The target is a LuxR C-terminal-related transcriptional regulator from Gammaproteobacteria, possibly just one domain of the full protein. The site is mostly a helical surface, with loop residues on either side, that mixes hydrophobic patches with hydroxyl groups and positive charges.

Target sequence: EHKTLSISWSHYPESALLTHREKEILNKLRIGASNNEIARSLFISENTVKTHLYNLFKKIAVKNRTQAVSWANDNLRR

The starting binder is an 86-residue helical minibinder: MTKQELHNKLQKEKFKKYSKELKEELKKIGKELGKSFNEVVEKYLIDDDFEEIYSSEKNKKLRKVYDILVKIANETDEAMEKILAQ

Predicted structure:
């Protein structure tokens, strides 16, 4: 069932909750980027990154970065 | 103007829009904790520790502040997208 995550990904039920910026940030978390590295790559401040992280953690009901990465691996492709 | 400079400009405009509401919430927190506005900002908004962001006592006290900051970030991103799409 979870092997079909690529199929559910094509329908965007979970990704429809996240903004484009939130998905960008989450994907950079998946590859181990720090808040500073994310901020520089997206041309925004670290405080803006932290604000987006707060909101996305709230949207996907996770408590920390480790849980957010696990959620992304299960729900986002790449 | 660089993308970073554009972001900073737009964010400043949105911050100004919400500045009264944000200051009021931060002052309430300062009153409760016996701390100045600047001390609250430094202690609670600059901290990089996300491992306890959800359910922490810090998060409960800052919930309204974070909700305002989320509005600012989202509106800044929307404004940037409109400009860059041109």
């Amino acid at each position: 069932e979870h092997k079909t995550l690529s199929i559910s990904w094509s329908h965007y039920p979970e990704s429809a909750l996240l903004t484009h910026r939130e998905k960008e940030i989450l994907n950079k978390l998946r590859i181990g980027a720090s808040n500073n590295e994310i901020a520089r790559s997206l041309f925004i401040s670290e405080n803006t990154v932290k604000t987006h992280l707060y909101n996305l953690f709230k949207k996907i009901a996770v408590k920390n970065r480790t849980q957010a990465v696990s959620w992304a691996n299960d729900n986002l492709r790449r | 103007m660089t993308k970073q400079e554009l972001h900073n400009k737009l964010q400043k405009e949105k911050f100004k829009k919400y500045s009264k509401e944000l200051k009021e919430e931060l002052k309430k927190i300062g009153k409760e904790l016996g701390k100045s506005f600047n001390e609250v900002v430094e202690k609670y908004l600059i901290d990089d520790d996300f491992e306890e962001i959800y359910s922490s006592e810090k998060n409960k006290k800052l919930r309204k502040v974070y909700d305002i900051l989320v509005k600012i970030a989202n509106e800044t991103d929307e404004a940037m997208e409109k400009i860059l799409a041109q």

The site runs from target F43 to N64 and also takes in target R21. Every structure here is a model, and every verdict on binding is a prediction drawn from it, with nothing measured. Each mutant is compared with the parent, meaning the best design so far, and all substitutions are in the binder.

## Mutant 1: E51L, D67E

Binder E51 in helix 3 grazes target K63, N64 and R65, while D67 in helix 4 forms a salt bridge with target K58. What follows for binding is a predicted impairment. The mutant has no reliable pose. Glutamate keeps the charge but may overreach K58, and leucine removes a charge near basic residues.

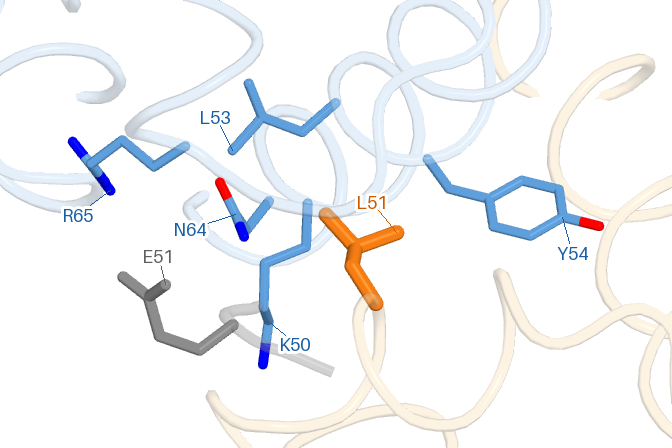
E51L overlaid on the parent's pose near target N64 and R65, with the old side chain gray, the new one orange and target residues blue. Each close-up shows one of several predicted models, with close polar atoms joined by dashes; the discussion ignores those that don't recur across predictions.

## Mutant 2: L45I, D77V

Binder loop residue L45 brushes target N47. D77 in helix 4 makes a salt bridge with target R21 and a hydrogen bond to H52. The substitutions are predicted to disfavor binding. The model cannot place the binder confidently, perhaps because valine can make neither polar link.

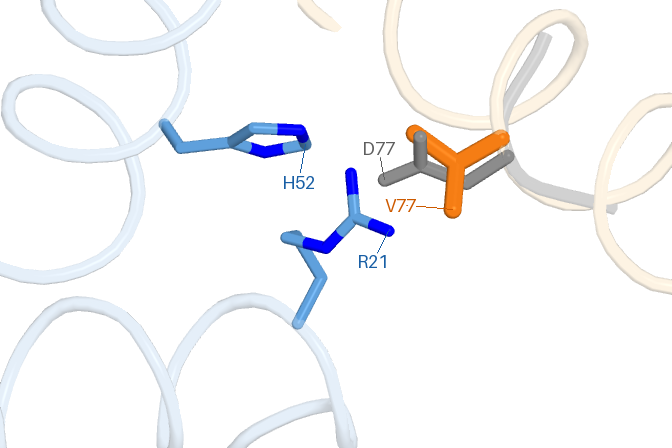
D77V overlaid on the parent's pose, with target R21 and H52.

## Mutant 3: D47P, Y54F

Binder D47, in the loop, only skims target K50, and binder Y54, in helix 3, skims target V62 and K63. Binding-wise, this variant is predicted to be improved, and it becomes the parent.

P47 has no steady contact, but F54 packs against target Y54, F57 and K58, and binder E51 engages the target K63 backbone. Dropping the hydroxyl probably suits this greasy patch, though proline may also help by stiffening the loop.

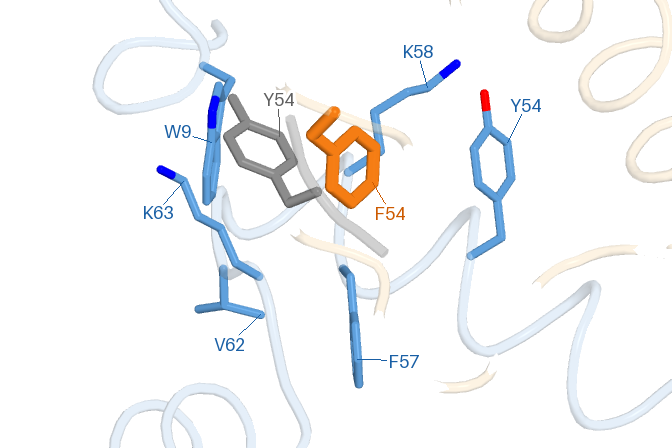
Binder Y54F beside target Y54, F57 and K58.

## Mutant 4: Q4F, H7I

In helix 1, binder Q4 rests on target I44, while H7 packs against target I44 and T48 and hydrogen-bonds to T48. Modelled binding deteriorates sharply, and no dependable pose emerges. Isoleucine cannot make that hydrogen bond, but either substitution could be responsible.

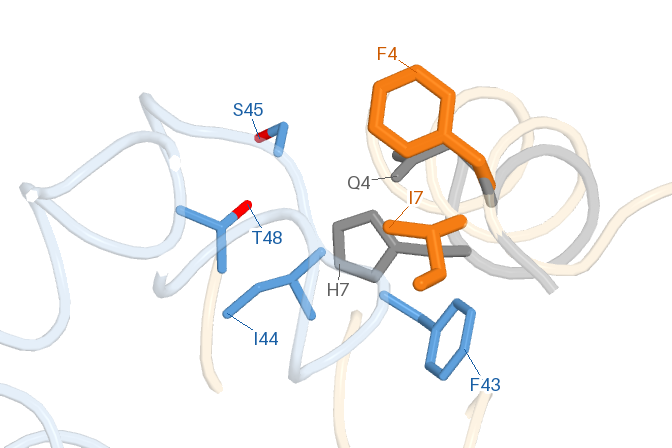
Q4F and H7I with target F43, I44 and T48.

## Mutant 5: I53F, D67F

Binder I53 in helix 3 lies against target Y54, and D67 bonds to target Y54 and K58. The predicted interaction suffers. Neither phenylalanine finds a steady contact, and binder F54 loses target F57. The likely cost is giving up a salt bridge and a hydrogen bond for rings with nowhere to sit.

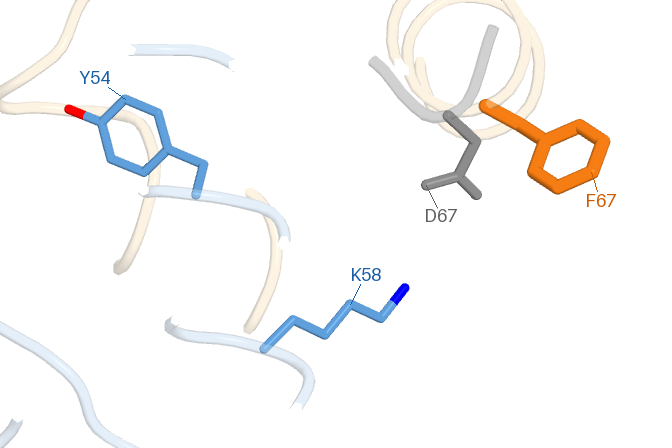
D67F with target Y54 and K58.

## Mutant 6: V70E, D77T

Binder V70 in helix 4 nestles against target T51, Y54 and N55, and D77 holds target R21 and H52. The result is a large predicted impairment, with no trustworthy pose. Glutamate probably forces a charge into a snug packing site, while threonine cannot pair with arginine as aspartate does.

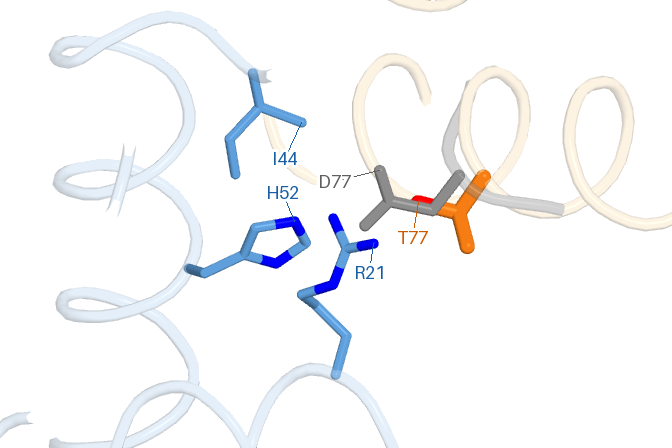
D77T overlaid on the parent's pose, with target R21 and H52.

## Mutant 7: Q11E, K14F

In helix 1, binder Q11 hydrogen-bonds to target T48, and K14 has no steady contact. The pair is predicted to favor binding strongly and is carried forward.

E11 keeps the bond, and F14 stays off the target. Helix 2 gains contacts, with binder F37, N38 and V41 meeting target T51, S45 and N47 respectively, although binder D48 loses its salt bridge to target K50. Both substitutions make the binder less positive, which may suit this basic site.

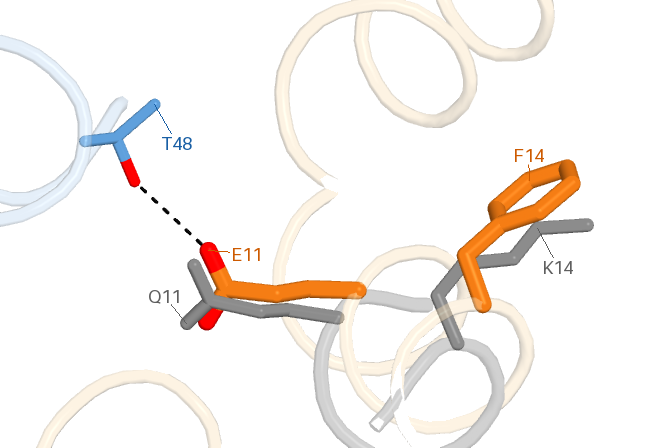
Q11E and K14F with target T48.

## Mutant 8: F37M, V41A, A73L, E81I

Binder F37 packs against target T48 and T51, V41 against N47, and A73 against T51, while E81 grazes target H20. Binding-wise, the model rates this variant as badly impaired.

L73 reaches target T51 and H52, but the other new residues make no steady contact. The binder shifts, and its E11 loses target T48. Weaker helix 2 packing is a plausible cause.

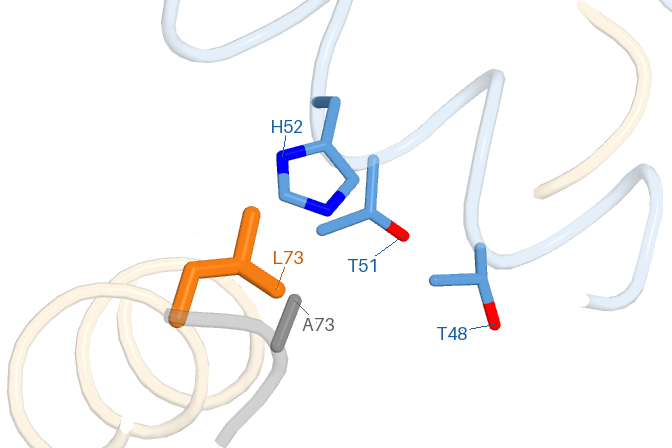
A73L with target T48, T51 and H52.

## Mutant 9: E42K, I46P, I53V, N59Y

Binder E42 in helix 2 hydrogen-bonds to target N47. Binder I46 and I53 lightly touch target K50 and Y54 respectively, and loop residue N59 has no steady contact. Predicted binding improves, making this the parent.

V53 now packs against target Y54, and binder F50 against target K50. K42 and P46 only brush the target, and Y59 stays clear. A stiffer loop and a smaller residue at 53 may seat helix 3 better, but no substitution is isolated.

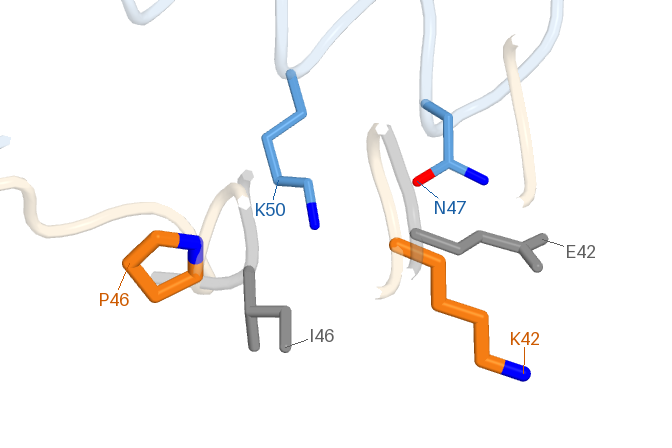
E42K and I46P with target N47 and K50.

## Mutant 10: K42A, A73L

Binder K42 skims target N47 and K50, and A73 sits against target T51. The predicted interaction is essentially unaffected, so the parent stays. A42 remains peripheral, while L73 adds target H52. Leucine seems tolerated here, which suggests it was not the main problem in mutant 8.

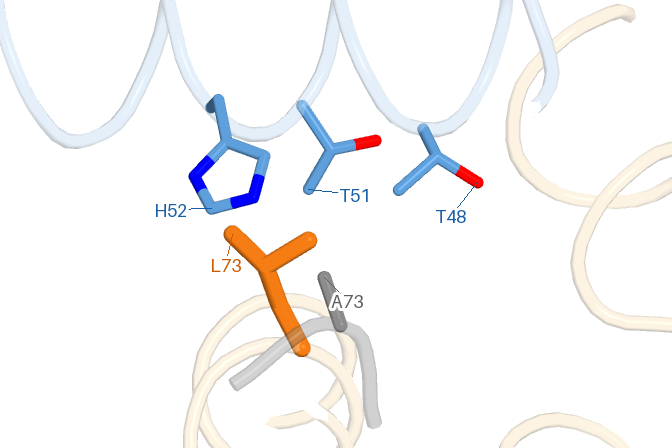
A73L beside target T51 and H52.

## Mutant 11: K42Q, L45D, F50D, D77Q

Binder K42 is peripheral, L45 packs against target K50 and Y54, F50 covers target K50, L53, Y54 and F57, and D77 holds target R21 and H52. A severe impairment is predicted, and the model finds no convincing pose. Two hydrophobic contacts become charged and a salt-bridging acid is removed, any of which could be costly.

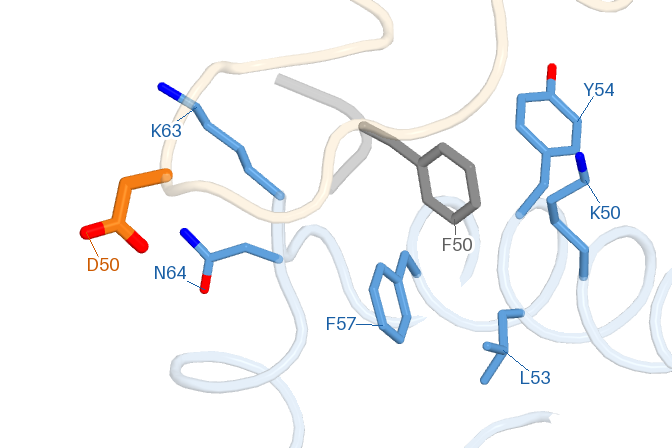
F50D overlaid on the parent's pose, with target K50, L53, Y54 and F57.

## Mutant 12: L45Y, D77W

Besides packing, binder L45 hydrogen-bonds to target K50 through its backbone. D77 again starts on target R21 and H52. These substitutions strongly disfavor binding in the model.

Y45 spreads over target K50, T51 and Y54 but loses the backbone bond. W77 leans on R21 without either polar link. Extra bulk apparently cannot replace those interactions.

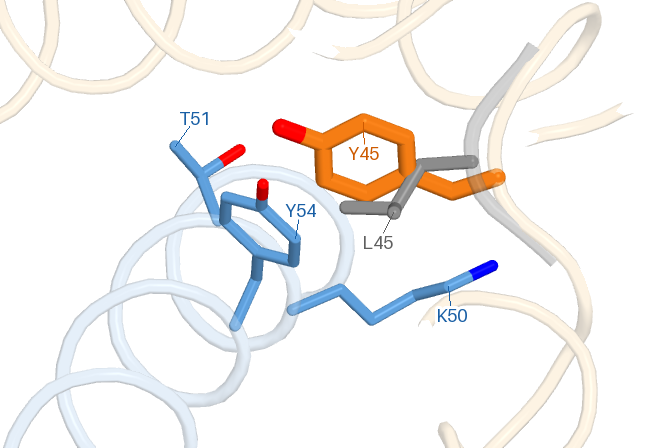
L45Y with target K50, T51 and Y54.

## Mutant 13: K42D, L45F, V53K, F54Y

Binder K42 grazes target N47 and K50, L45 holds target K50 and Y54, and V53 touches target Y54. Binder F54 packs against target Y54, F57, K58 and K63. Binding-wise, the variant is predicted to be impaired.

D42 hydrogen-bonds to target N47 and F45 adds target T51, but binder K53 and Y54 have no steady contacts. Making this face of helix 3 more polar probably loosens it.

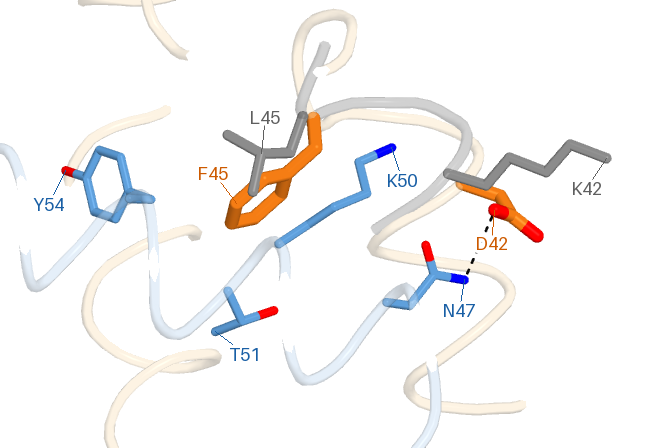
L45F and K42D with target N47, K50, T51 and Y54.

## Mutant 14: F37L, L45Y, D48T, F54I

Binder F37 lies on target T48 and T51, L45 on K50 and Y54, and F54 on the patch around F57. Binder D48 bonds to target N35 and R65. Computed binding deteriorates greatly.

L37 and T48 of the binder lose their contacts, Y45 moves to target N47, and I54 keeps only target F57. The damage is probably spread across several positions.

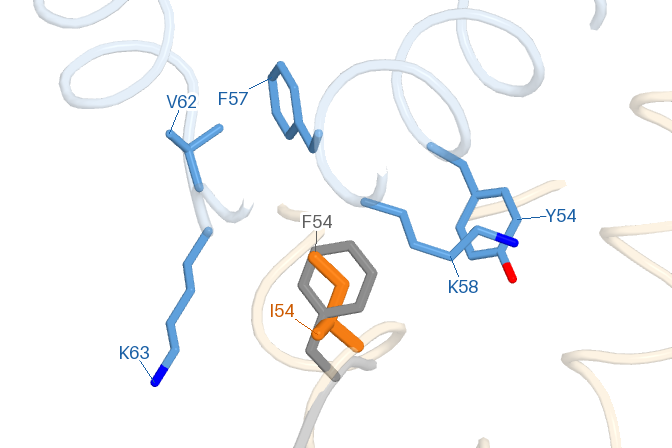
F54I with target Y54, F57, K58 and K63.

## Mutant 15: H7L, E51D

Binder H7 packs against target I44 and T48. E51 packs against target K63, bonds to its backbone and hydrogen-bonds to N64. The modelled interaction suffers heavily.

L7 keeps only I44, and D51 keeps the packing without either bond. Aspartate may be too short despite having the same charge, though H7L could share the blame.

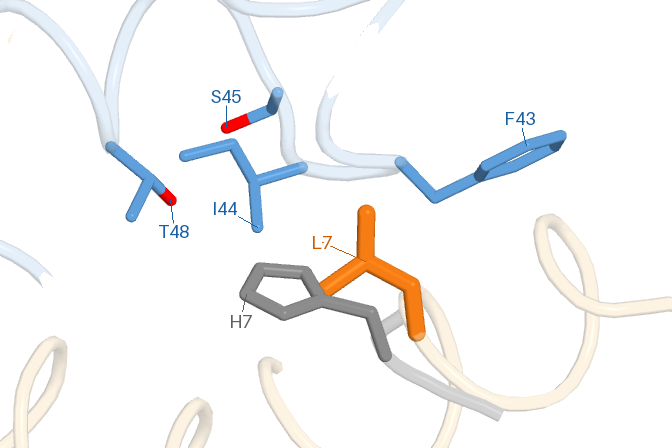
H7L with target I44 and T48.

## Mutant 16: H7Y, E11Q, L45F, F54Y

Binder H7 touches target I44 and T48, E11 bonds to T48, L45 holds K50 and Y54, and F54 covers the patch around F57. An impairment is predicted.

Y7 and Q11 preserve their contacts, while F45 adds target T51 but drops the backbone bond to K50. Binder Y54 bonds to the target K58 backbone but leaves target Y54 and F57. That lost aromatic packing, or the lost charge at 11, may explain the decline.

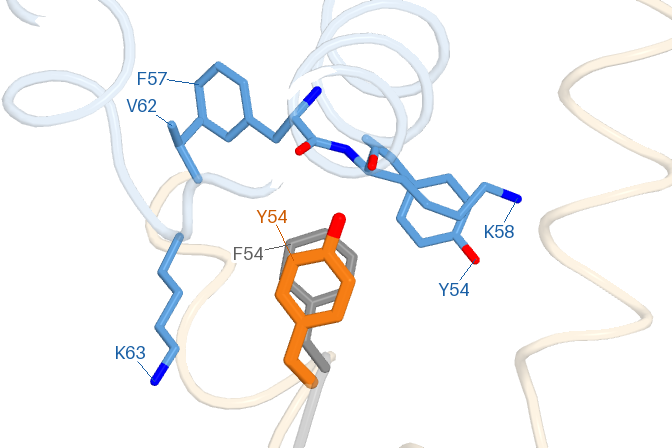
Binder F54Y with target Y54, F57, K58 and K63.

## Mutant 17: Q4Y, F37Y

Binder Q4 only brushes target F43, I44 and S45, and F37 packs against target T48 and T51. The substitutions are predicted to favor binding, and both are kept.

Y4 packs against F43 and I44, which plausibly suit an aromatic ring. Y37 has no steady contact and helix 2 loses others, but binder P46 settles onto target N47 and K50, and P47 onto T51. Either tyrosine could drive the gain.

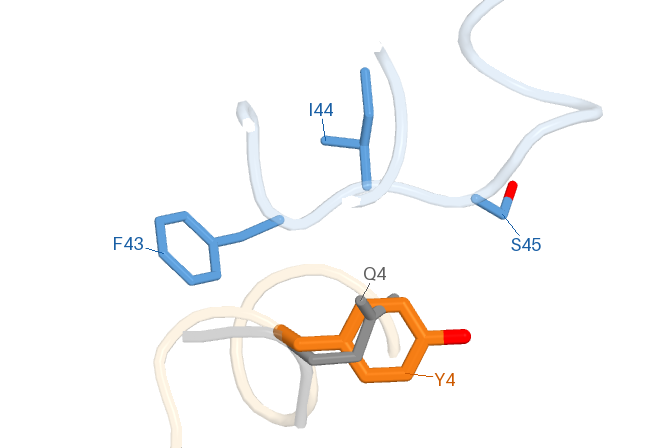
Q4Y with target F43, I44 and S45.

## Mutant 18: Y4W, E11R

Binder Y4 sits on target F43 and I44, and E11 hydrogen-bonds to target T48. Binding-wise, the prediction is a strongly impaired variant.

Both new residues merely graze the target, the pose shifts, and binder P46 and P47 lose packing. Tryptophan may be too large, and arginine brings positive charge to an already basic site.

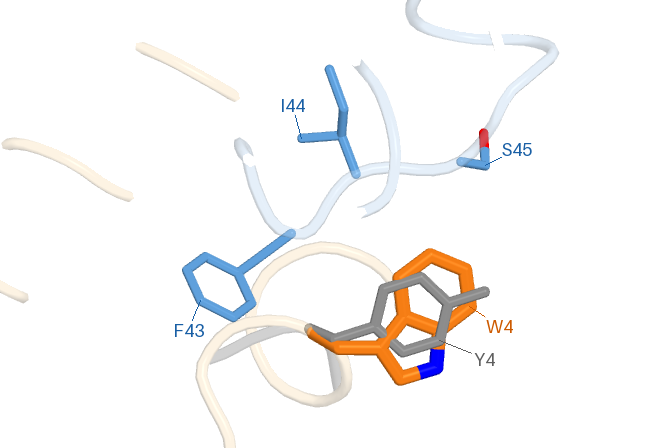
Y4W with target F43, I44 and S45.

## Mutant 19: P47Y, D77S

Binder P47 packs against target T51 and Y54, and D77 holds target R21 and H52. Predicted binding deteriorates.

Y47 contacts target N35 instead, and binder P46 and D48 lose their hold on target K50. S77 keeps the H52 bond but not R21. A rearranged loop and a missing salt bridge are both likely costs.

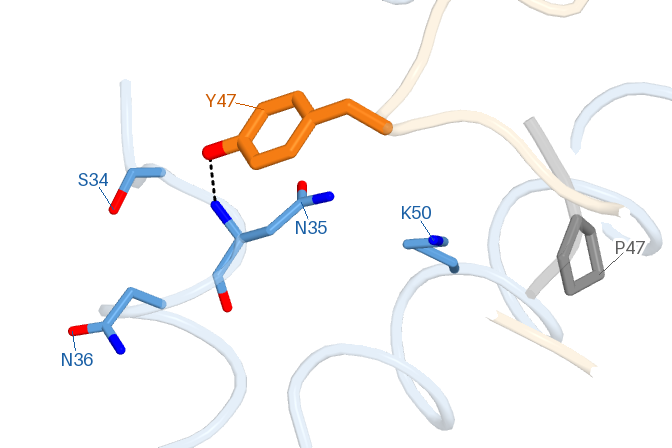
P47Y near target N35 and K50, with the parent overlaid on the new pose.

## What the predictions favor

The best design is mutant 17, with a confidently modelled interface and far better predicted binding than the start. It carries Q4Y, Q11E, K14F, F37Y, E42K, I46P, D47P, I53V, Y54F and N59Y.

Final sequence: MTKYELHNKLEKEFFKKYSKELKEELKKIGKELGKSYNEVVKKYLPPDDFEEVFSSEKYKKLRKVYDILVKIANETDEAMEKILAQ

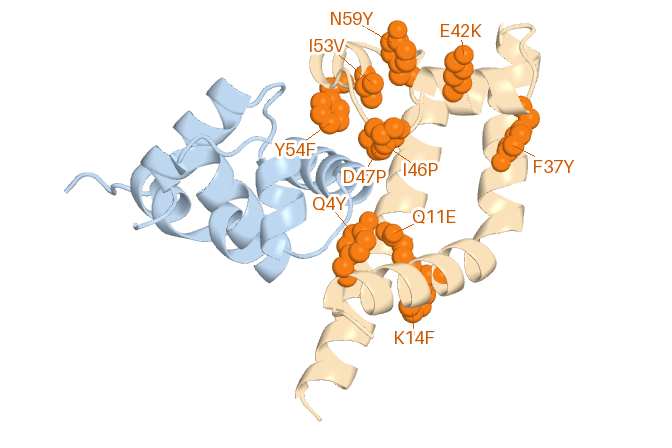
The final complex, with the target pale blue, the binder pale orange and side chains changed from the start as orange spheres.

No substitution was tested alone, so these preferences are inferences. The predictions favor a hydrophobic center, with phenylalanines at binder 50 and 54 covering target Y54 and F57, and a compact V70 against target T51, Y54 and N55. Prolines at binder 46 and 47 pack alongside. At the target F43 and I44 patch, they favor tyrosine at binder 4 and histidine at 7.

Around that center they favor acids: binder D77 for target R21 and H52, D67 for K58, D48 for K50, E51 for N64, and E11 for T48. Binder positions 42 and 73 appear more forgiving.

The changes to avoid are those that recur or stand out in mutants with poorer predictions: replacing D77, H7 or L45, changing the length of the acids at 51 and 67, putting charge at 50 or 70, restoring the hydroxyl at binder 54, and trading polar bonds for sheer bulk.